The target was the small ribosomal subunit protein bS20 from Legionella pneumophila subsp. pneumophila. The binding site lay on two helical stretches, one midway along the chain and one at the C-terminus, and the binder was a 122-residue nanobody. All structures and binding effects described here were computed, and however plausible, none was measured.

Target sequence: MANIKSAIKRARQNVKLRQHNASARSMYRTYIKNVLKAVESGDQEAARAAYTKAQPVIDKAANKGLIHKNKAARIKGRLVARLKAMAA

Starting nanobody: QVQLVESGGGVVQAGGSLRLSCAASGSDFSFFLMAWYRQAPGNVRRLVAAINLRNDRTNYEDSVRGRFTISRDNAENTVSLQMNSLKPEDTAIYYCNVQYRSSGSDDFDSSWGQGTQVTVSS

In silico complex, binder last:
């Protein structure tokens, strides 16, 4: 009886954790996509505004361990490079 | 898969001209930004010029402004870099880069050409 109740509790906690982590990963990926969509459109002001919003979200994802700090630096570097390519 | 074909590199004397060409192809991709980068020995790869394929806006590194011109060719997803008044410091491997999205999705990526050598002798 105790083993079954503990297993159910662990299963419910695991589902909640997986859903929270999936939502957090989806959030920073959405902000990255918004930068890329603005770059695609050629709208420099929109792309800069989107990056200003994305940067703290990417940093927070790294601080939470959702992505490694080195990956976060690469993502930001690649986004900045795309902004520079579209701006004089 | 995305394919890039680069051409036009070579050896030229200082003050001379070269024209680089890059064609991007691949089914199911929408190409929106094409650029030339260059890498001199011992240095990092740096942007030279870019053109947005949606609005034809261009961007140039300061050291090439007024000497280099990036433009679209009539062929789809093909760009050229006209390099005039070449200097020895322009010697580098020149790489084409394309930014694109997979059709029907929000998957964004970029691809590099294999590079073409430009050598400017004094």
């Amino acid at each position: 009886m105790a083993n079954i109740k503990s297993a159910i509790k662990r299963a419910r906690q695991n589902v909640k954790l997986r859903q929270h982590n999936a939502s957090a990963r989806s959030m920073y990926r959405t902000y990255i996509k918004n930068v890329l969509k603005a770059v695609e459109s050629g709208d420099q002001e929109a792309a800069r505004a989107a990056y200003t919003k994305a940067q703290p979200v990417i940093d927070k994802a790294a601080n939470k361990g959702l992505i490694h700090k080195n990956k976060a630096a690469r993502i930001k570097g690649r986004l900045v490079a795309r902004l520079k390519a579209m701006a004089a | 898969q995305v394919q890039l074909v680069e051409s036009g590199g070579g050896v030229v004397q200082a003050g001379g001209s070269l024209r680089l060409s890059c064609a991007a192809s691949g089914s199911d991709f929408s190409f929106f930004l094409m650029a030339w980068y260059r890498q001199a020995p011992g240095n990092v790869r740096r942007l030279v010029a870019a053109i947005n394929l949606r609005n034809d806006r261009t961007n140039y590194e300061d050291s090439v402004r007024g000497r280099f011109t990036i433009s679209r060719d009539n062929a789809e997803n093909t760009v050229s870099l006209q390099m005039n008044s070449l200097k020895p410091e322009d010697t580098a491997i020149y790489y084409c880069n394309v930014q694109y999205r997979s059709s029907g999705s929000d998957d964004f990526d970029s691809s590099w050409g294999q590079g073409t050598q430009v050598t400017v002798s004094s």

Numbering runs sequentially along each chain, not by an antibody scheme. The site spanned target K33 to G42 and R78 to A88. Each variant was made from, and compared with, the best design so far, called the baseline. All edits were in the binder.

F108M replaced a CDR3 ring that rested against target L36, K37 and E40. With this edit, what we saw was much looser predicted binding, and the baseline stayed. The variant could not be placed reliably on the target. Methionine is hydrophobic but narrow and flexible, and probably could not cover this helix face as a flat ring did.

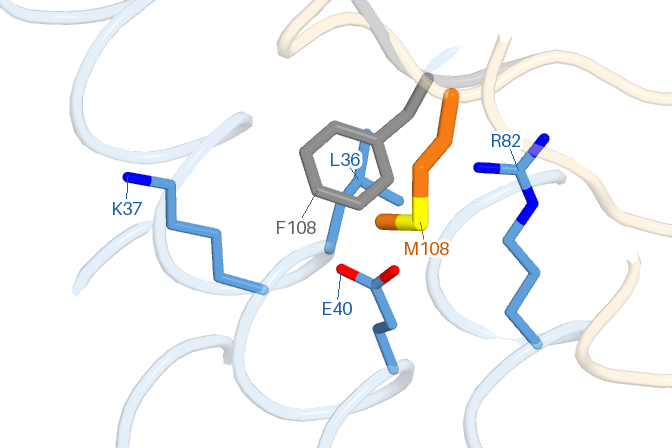
F108M near target L36, K37, E40 and R82, with the old side chain gray, the new one orange and target residues blue. In every panel, a dashed line is a polar contact in that particular model; the description keeps to bonds found in a majority of the models.

F32V changed a CDR1 ring that lay on target V39 and E40. Modeling suggested that the binder lost affinity, and the edit was dropped. No dependable pose emerged, but valine may have been too short to reach the same patch.

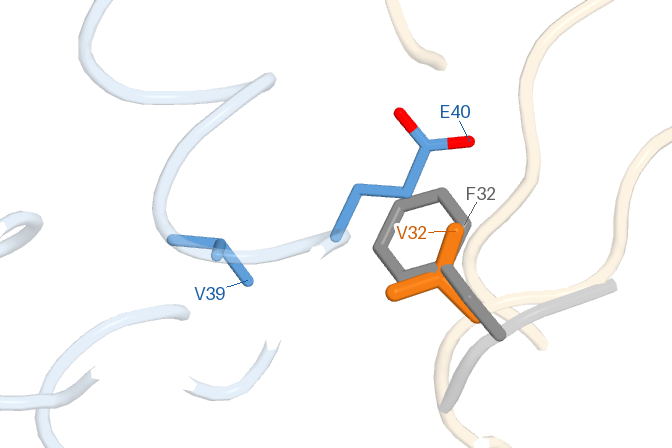
F32V laid onto the baseline pose, near target V39 and E40.

L33V shortened the next CDR1 residue, which only grazed target A85. What it did, basically, was reduce predicted binding, so leucine stayed. The pose became uncertain, and so slight a contact does not readily explain the loss.

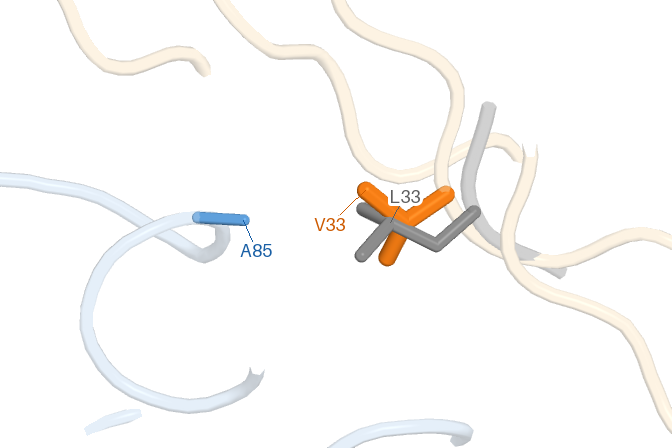
L33V beside target A85.

F32I+N59K altered the ring on target V39 and E40, along with a CDR2 asparagine that hydrogen-bonded to the backbone of target K84, A85, A87 and A88 and packed against the latter two. In the modeled complex, this variant bound far less favorably than the baseline and was discarded. It had no trustworthy pose. Losing either the ring or the amide's hydrogen bonds could have been responsible.

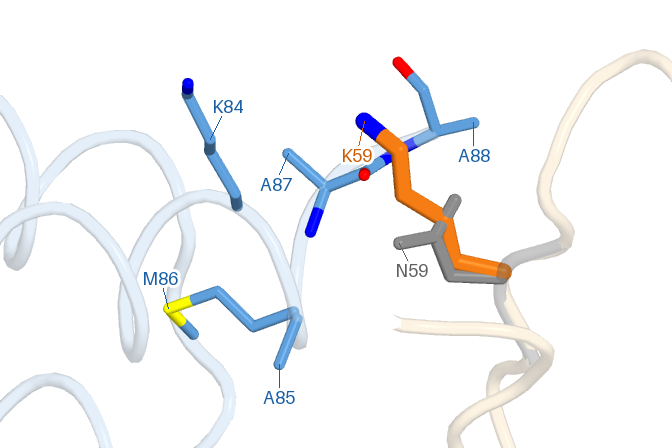
N59K laid onto the baseline pose, near target K84 to A88.

R54F+F108P removed a CDR2 arginine that packed and formed a salt bridge with target E40, and the ring on target L36, K37 and E40. Going by the prediction, the variant may well have bound less tightly than the baseline, and it was set aside. Its position on the target was unresolved. Both edits took away partners of E40, and proline may also have bent CDR3, but their effects could not be separated.

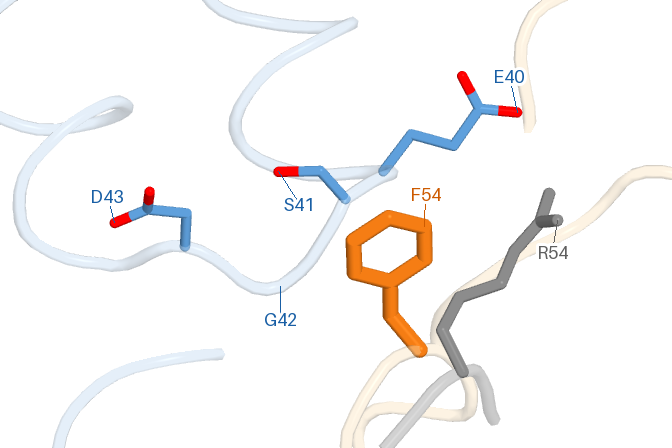
R54F laid onto the baseline pose, near target E40, S41, G42 and D43.

Q99E put a charge on a CDR3 residue that packed against target R82 and hydrogen-bonded to it. What it did to predicted binding was essentially nothing, and glutamine was retained. E99 kept the packing and formed a salt bridge with R82, while binder N59 lost its hydrogen bond to the target A85 backbone. Trading one polar bond to R82 for another apparently added little.

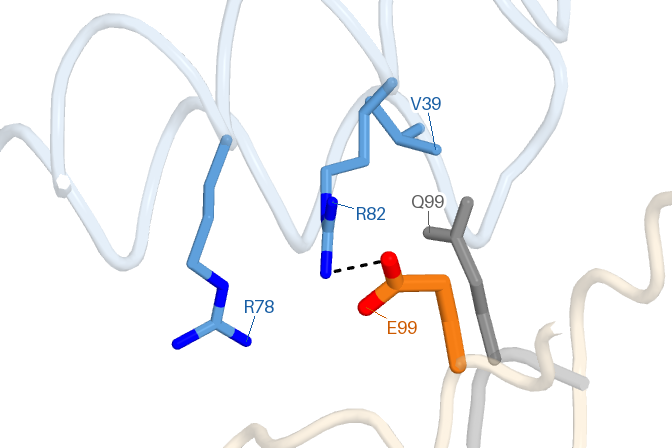
Q99E near target V39, R78 and R82.

F32N+N59W replaced the ring on target V39 and E40 and the asparagine bonded to the target's C-terminal backbone. When both were introduced, predicted binding held steady, and the baseline was unchanged. The pose shifted, with N32 packing and hydrogen-bonding to target R82 and W59 lying against target K84. Binder L33 and L47 met target A81, and binder R57 bonded to the target M86 backbone. Meanwhile binder L47 and A50 left target A85, and binder R54 stopped packing on target E40. The new contacts seemed to offset the lost ones.

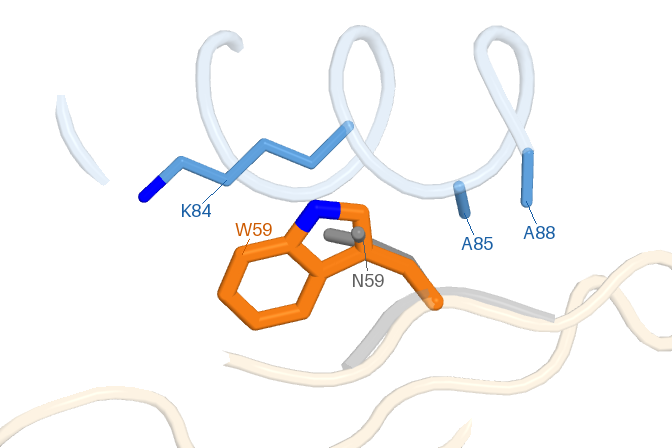
N59W near target K84, A85 and A88, with the old binder laid onto the new pose.

D109G removed a CDR3 side chain that made only glancing contact with target R82. Modeling suggested that the binder gained affinity, and this became the baseline. G109 still hardly met R82, but nearby, binder D106 gained a backbone hydrogen bond to target K33 and binder F108 added packing on K33. Binder N59 lost its bond to target A85. Glycine's flexibility may have let the loop settle against the helix.

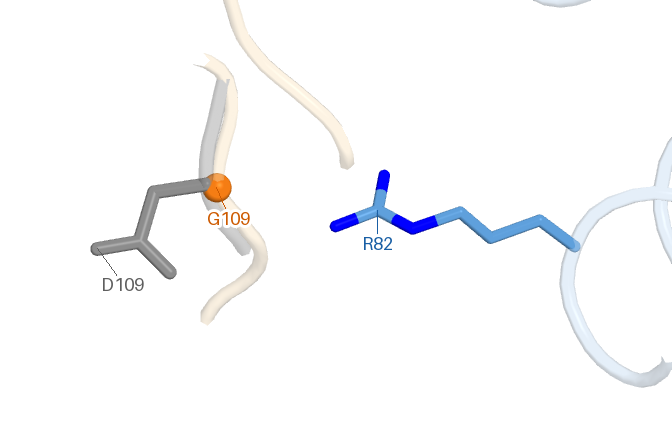
D109G near target R82.

R54E reversed the charge of the arginine that packed and paired with target E40. Its basic effect was a sharp drop in predicted binding, and it was not kept. No reliable pose was found. A carboxylate here would face E40, so repulsion was a likely cause.

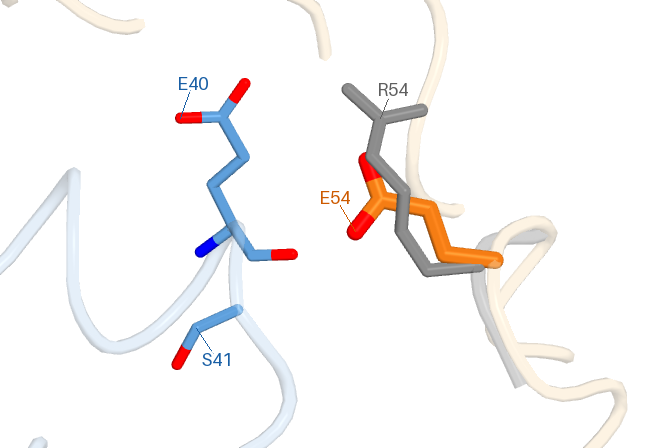
R54E laid onto the baseline pose, near target E40 and S41.

F32L put an aliphatic side chain in place of the ring on target V39 and E40. In the model, the variant bound far less favorably than the baseline, so F32 stayed. The binder again lacked a clear placement. Together with the valine result, this suggested that hydrophobicity alone was not enough for this patch, and that the ring's shape mattered.

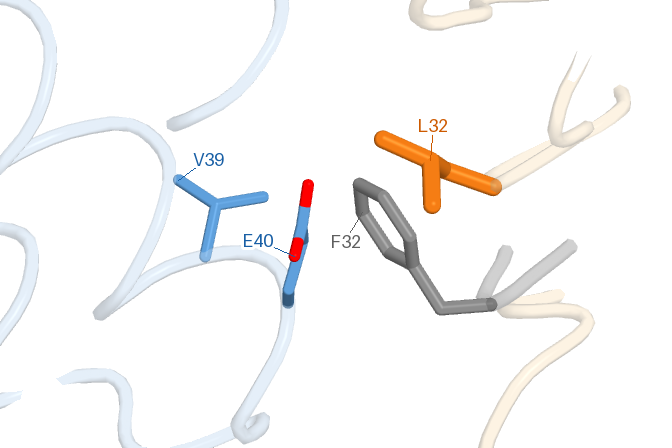
F32L near target V39 and E40.

S110D added a negative charge at a CDR3 position that only brushed target R82. The prediction was that this variant may well bind more tightly, and it became the baseline, carrying D109G with it. D110 formed salt bridges with both target R78 and R82. Unlike Q99E, the edit created interactions where there had been almost none, which probably explained the gain.

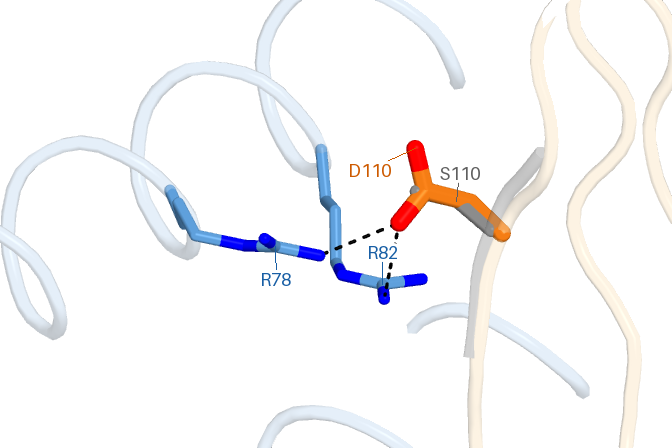
S110D near target R78 and R82.

N59Y replaced the asparagine that now hydrogen-bonded to the backbone of target K84, A85 and A88 and packed on A87 and A88. Its effect on predicted binding was to reduce it, and N59 was retained. Y59 packed against K84 and A88 but made none of those hydrogen bonds. Binder F108 also lost its packing on target K37 and E40, and binder D110 its salt bridge to target R82. The larger side chain seemed to disturb the fit across the interface without enough compensation.

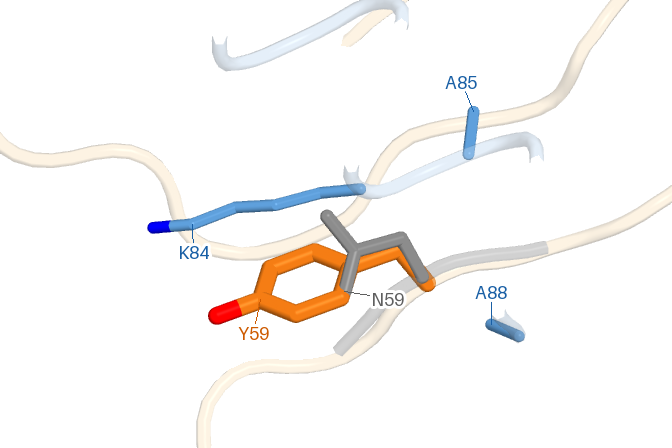
N59Y near target K84, A85 and A88, with the old binder laid onto the new pose.

L33F+F108N changed a leucine that by now packed on target A85, and the ring on target L36, K37 and E40. With the pair introduced, we saw much looser predicted binding and kept the baseline. The complex could not be modeled with confidence. Losing F108 might have been enough, given the methionine result, though crowding by F33 could also have contributed.

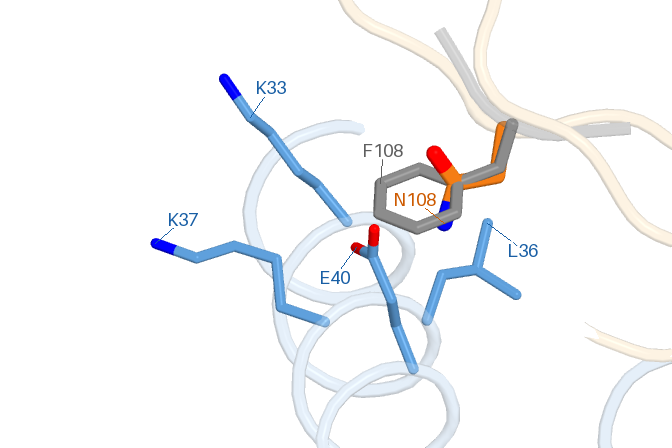
F108N near target K33, L36, K37 and E40.

L33V+N59L shortened the leucine on target A85 and replaced the amide bonded to the target's C-terminal backbone. Modeling suggested a large loss of affinity, and neither edit was carried forward. There was no settled pose to inspect. L33V had already been unfavorable alone, and a leucine side chain at 59 cannot form hydrogen bonds, so both may have played a part.

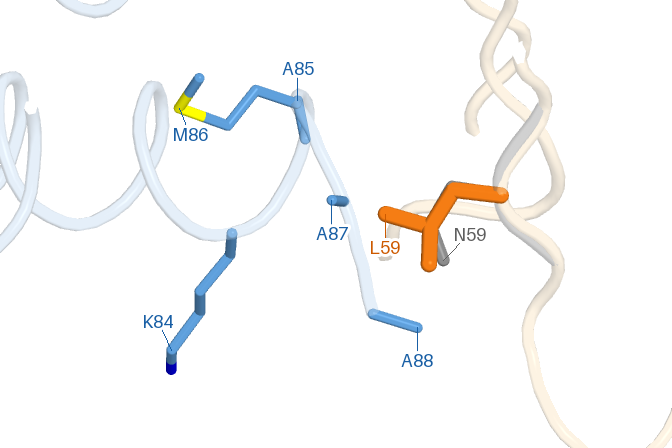
N59L laid onto the baseline pose, near target K84 to A88.

N52Q+R54K changed two CDR2 residues that, in this baseline, were only just in contact with the target, N52 at G42 and R54 at E40. What the pair did, basically, was boost predicted binding, and it joined D109G and S110D in the baseline. Q52 packed on target G42 and K54 on target S41. This outweighed some apparent costs, as binder L47 left target A85, binder D106 stopped packing on target K33, and binder R101 came close to the like-charged target K37. A snugger fit around the end of the helix, with positive charge preserved at 54, was a plausible reason, but neither edit was tested alone.

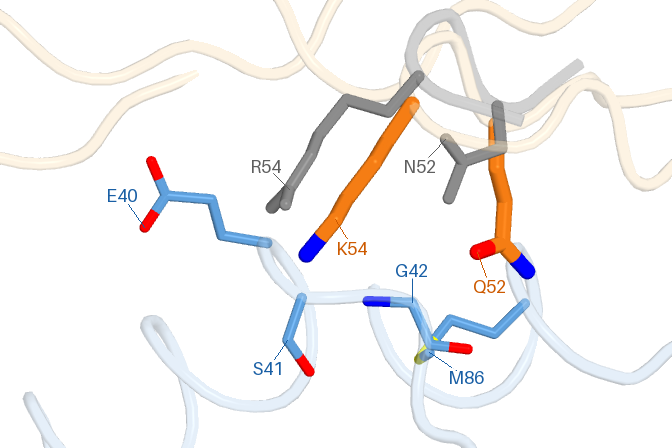
N52Q+R54K near target E40, S41, G42 and M86.

N55Y enlarged a CDR2 residue that sat at the edge of contact with target G42. In the computed complex, the variant bound far less favorably than the baseline and was dropped. It gave no credible pose. The faint contact did not account for this, although a bulky ring might have crowded the target or distorted CDR2.

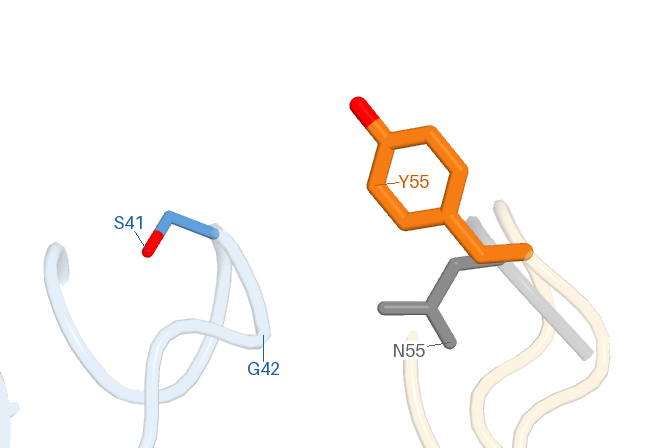
N55Y laid onto the baseline pose, near target S41 and G42.

F32Y+D110E added a hydroxyl to the ring on target V39 and E40 and lengthened the acid paired with target R78 and R82. By prediction, the variant may well have bound as tightly as the baseline, which stayed in place. Y32 kept the packing and added a hydrogen bond to R82, whereas E110 lost both salt bridges and binder Q52 came off target G42. A gain at 32 may have balanced a loss at 110, or both effects may have been small.

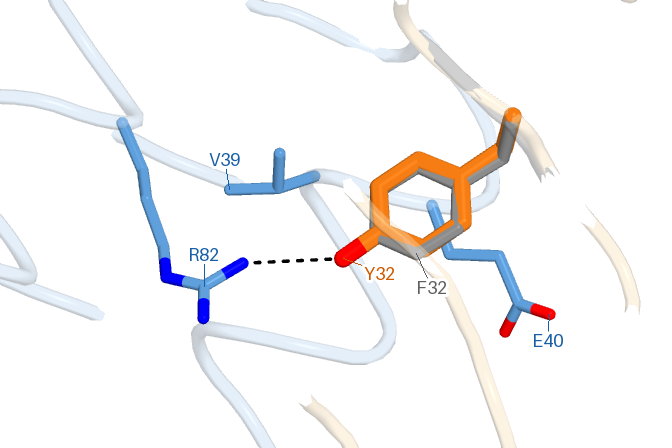
F32Y near target V39, E40 and R82.

N55D swapped the amide that skimmed target G42 for an acid of similar size. What it did to predicted binding was reduce it greatly, so N55 stayed. The pose was again indeterminate. Bulk could not explain this loss, though repulsion from target E40 or D43 might. With both replacements unfavorable, asparagine may also have supported the shape of CDR2.

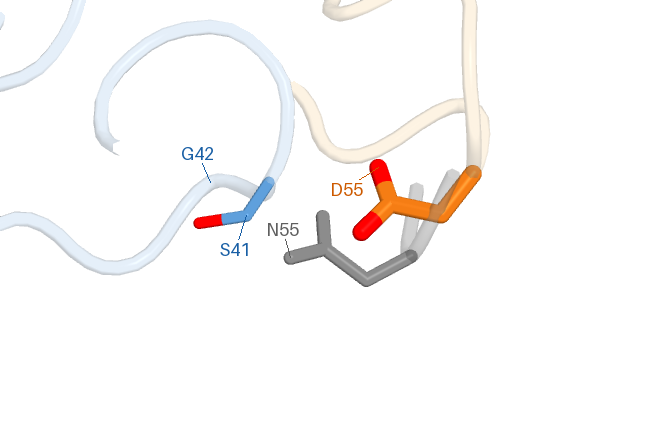
N55D near target S41 and G42.

The best design overall was N52Q+R54K+D109G+S110D. It was predicted to bind far better than the starting nanobody, with moderate confidence in the modeled interface.

Final nanobody: QVQLVESGGGVVQAGGSLRLSCAASGSDFSFFLMAWYRQAPGNVRRLVAAIQLKNDRTNYEDSVRGRFTISRDNAENTVSLQMNSLKPEDTAIYYCNVQYRSSGSDDFGDSWGQGTQVTVSS

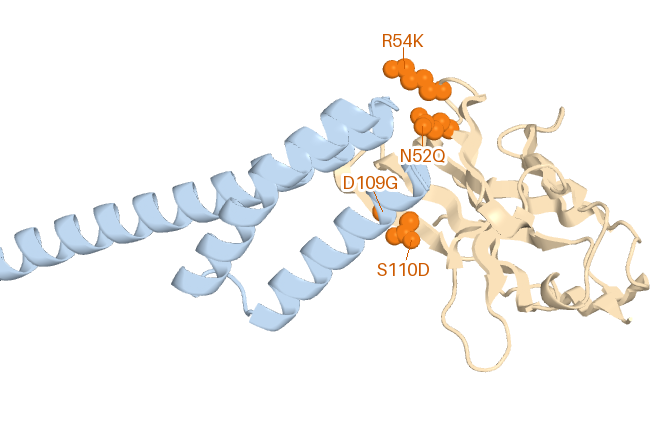
The final complex, with the target pale blue, the binder pale orange and side chains that differ from the start as orange spheres.

Overall, the predictions favored aromatic rings on the target's middle helix, with binder F108 on L36, K37 and E40 and binder F32 on V39 and E40. Tyrosine at 32 was tolerated in a double edit, and asparagine only alongside N59W in a shifted pose. At the target's C-terminal end, they favored binder L33 on A85 and M86, and the small amide of binder N59 bonding to the backbone.

They also favored matching the target's charges, with aspartate at binder 110 for R78 and R82 and either glutamine or glutamate at 99 for R82. Binder R101 paired with target E40 and binder D106 with target K33, though neither was varied. Glycine at binder 109 and the Q52 and K54 pair against target G42 and S41 completed the preferred fit. The changes to avoid, by these predictions, were aliphatic replacements for either ring, valine at 33, an acid at 54 or 55, and tyrosine at 55 or 59.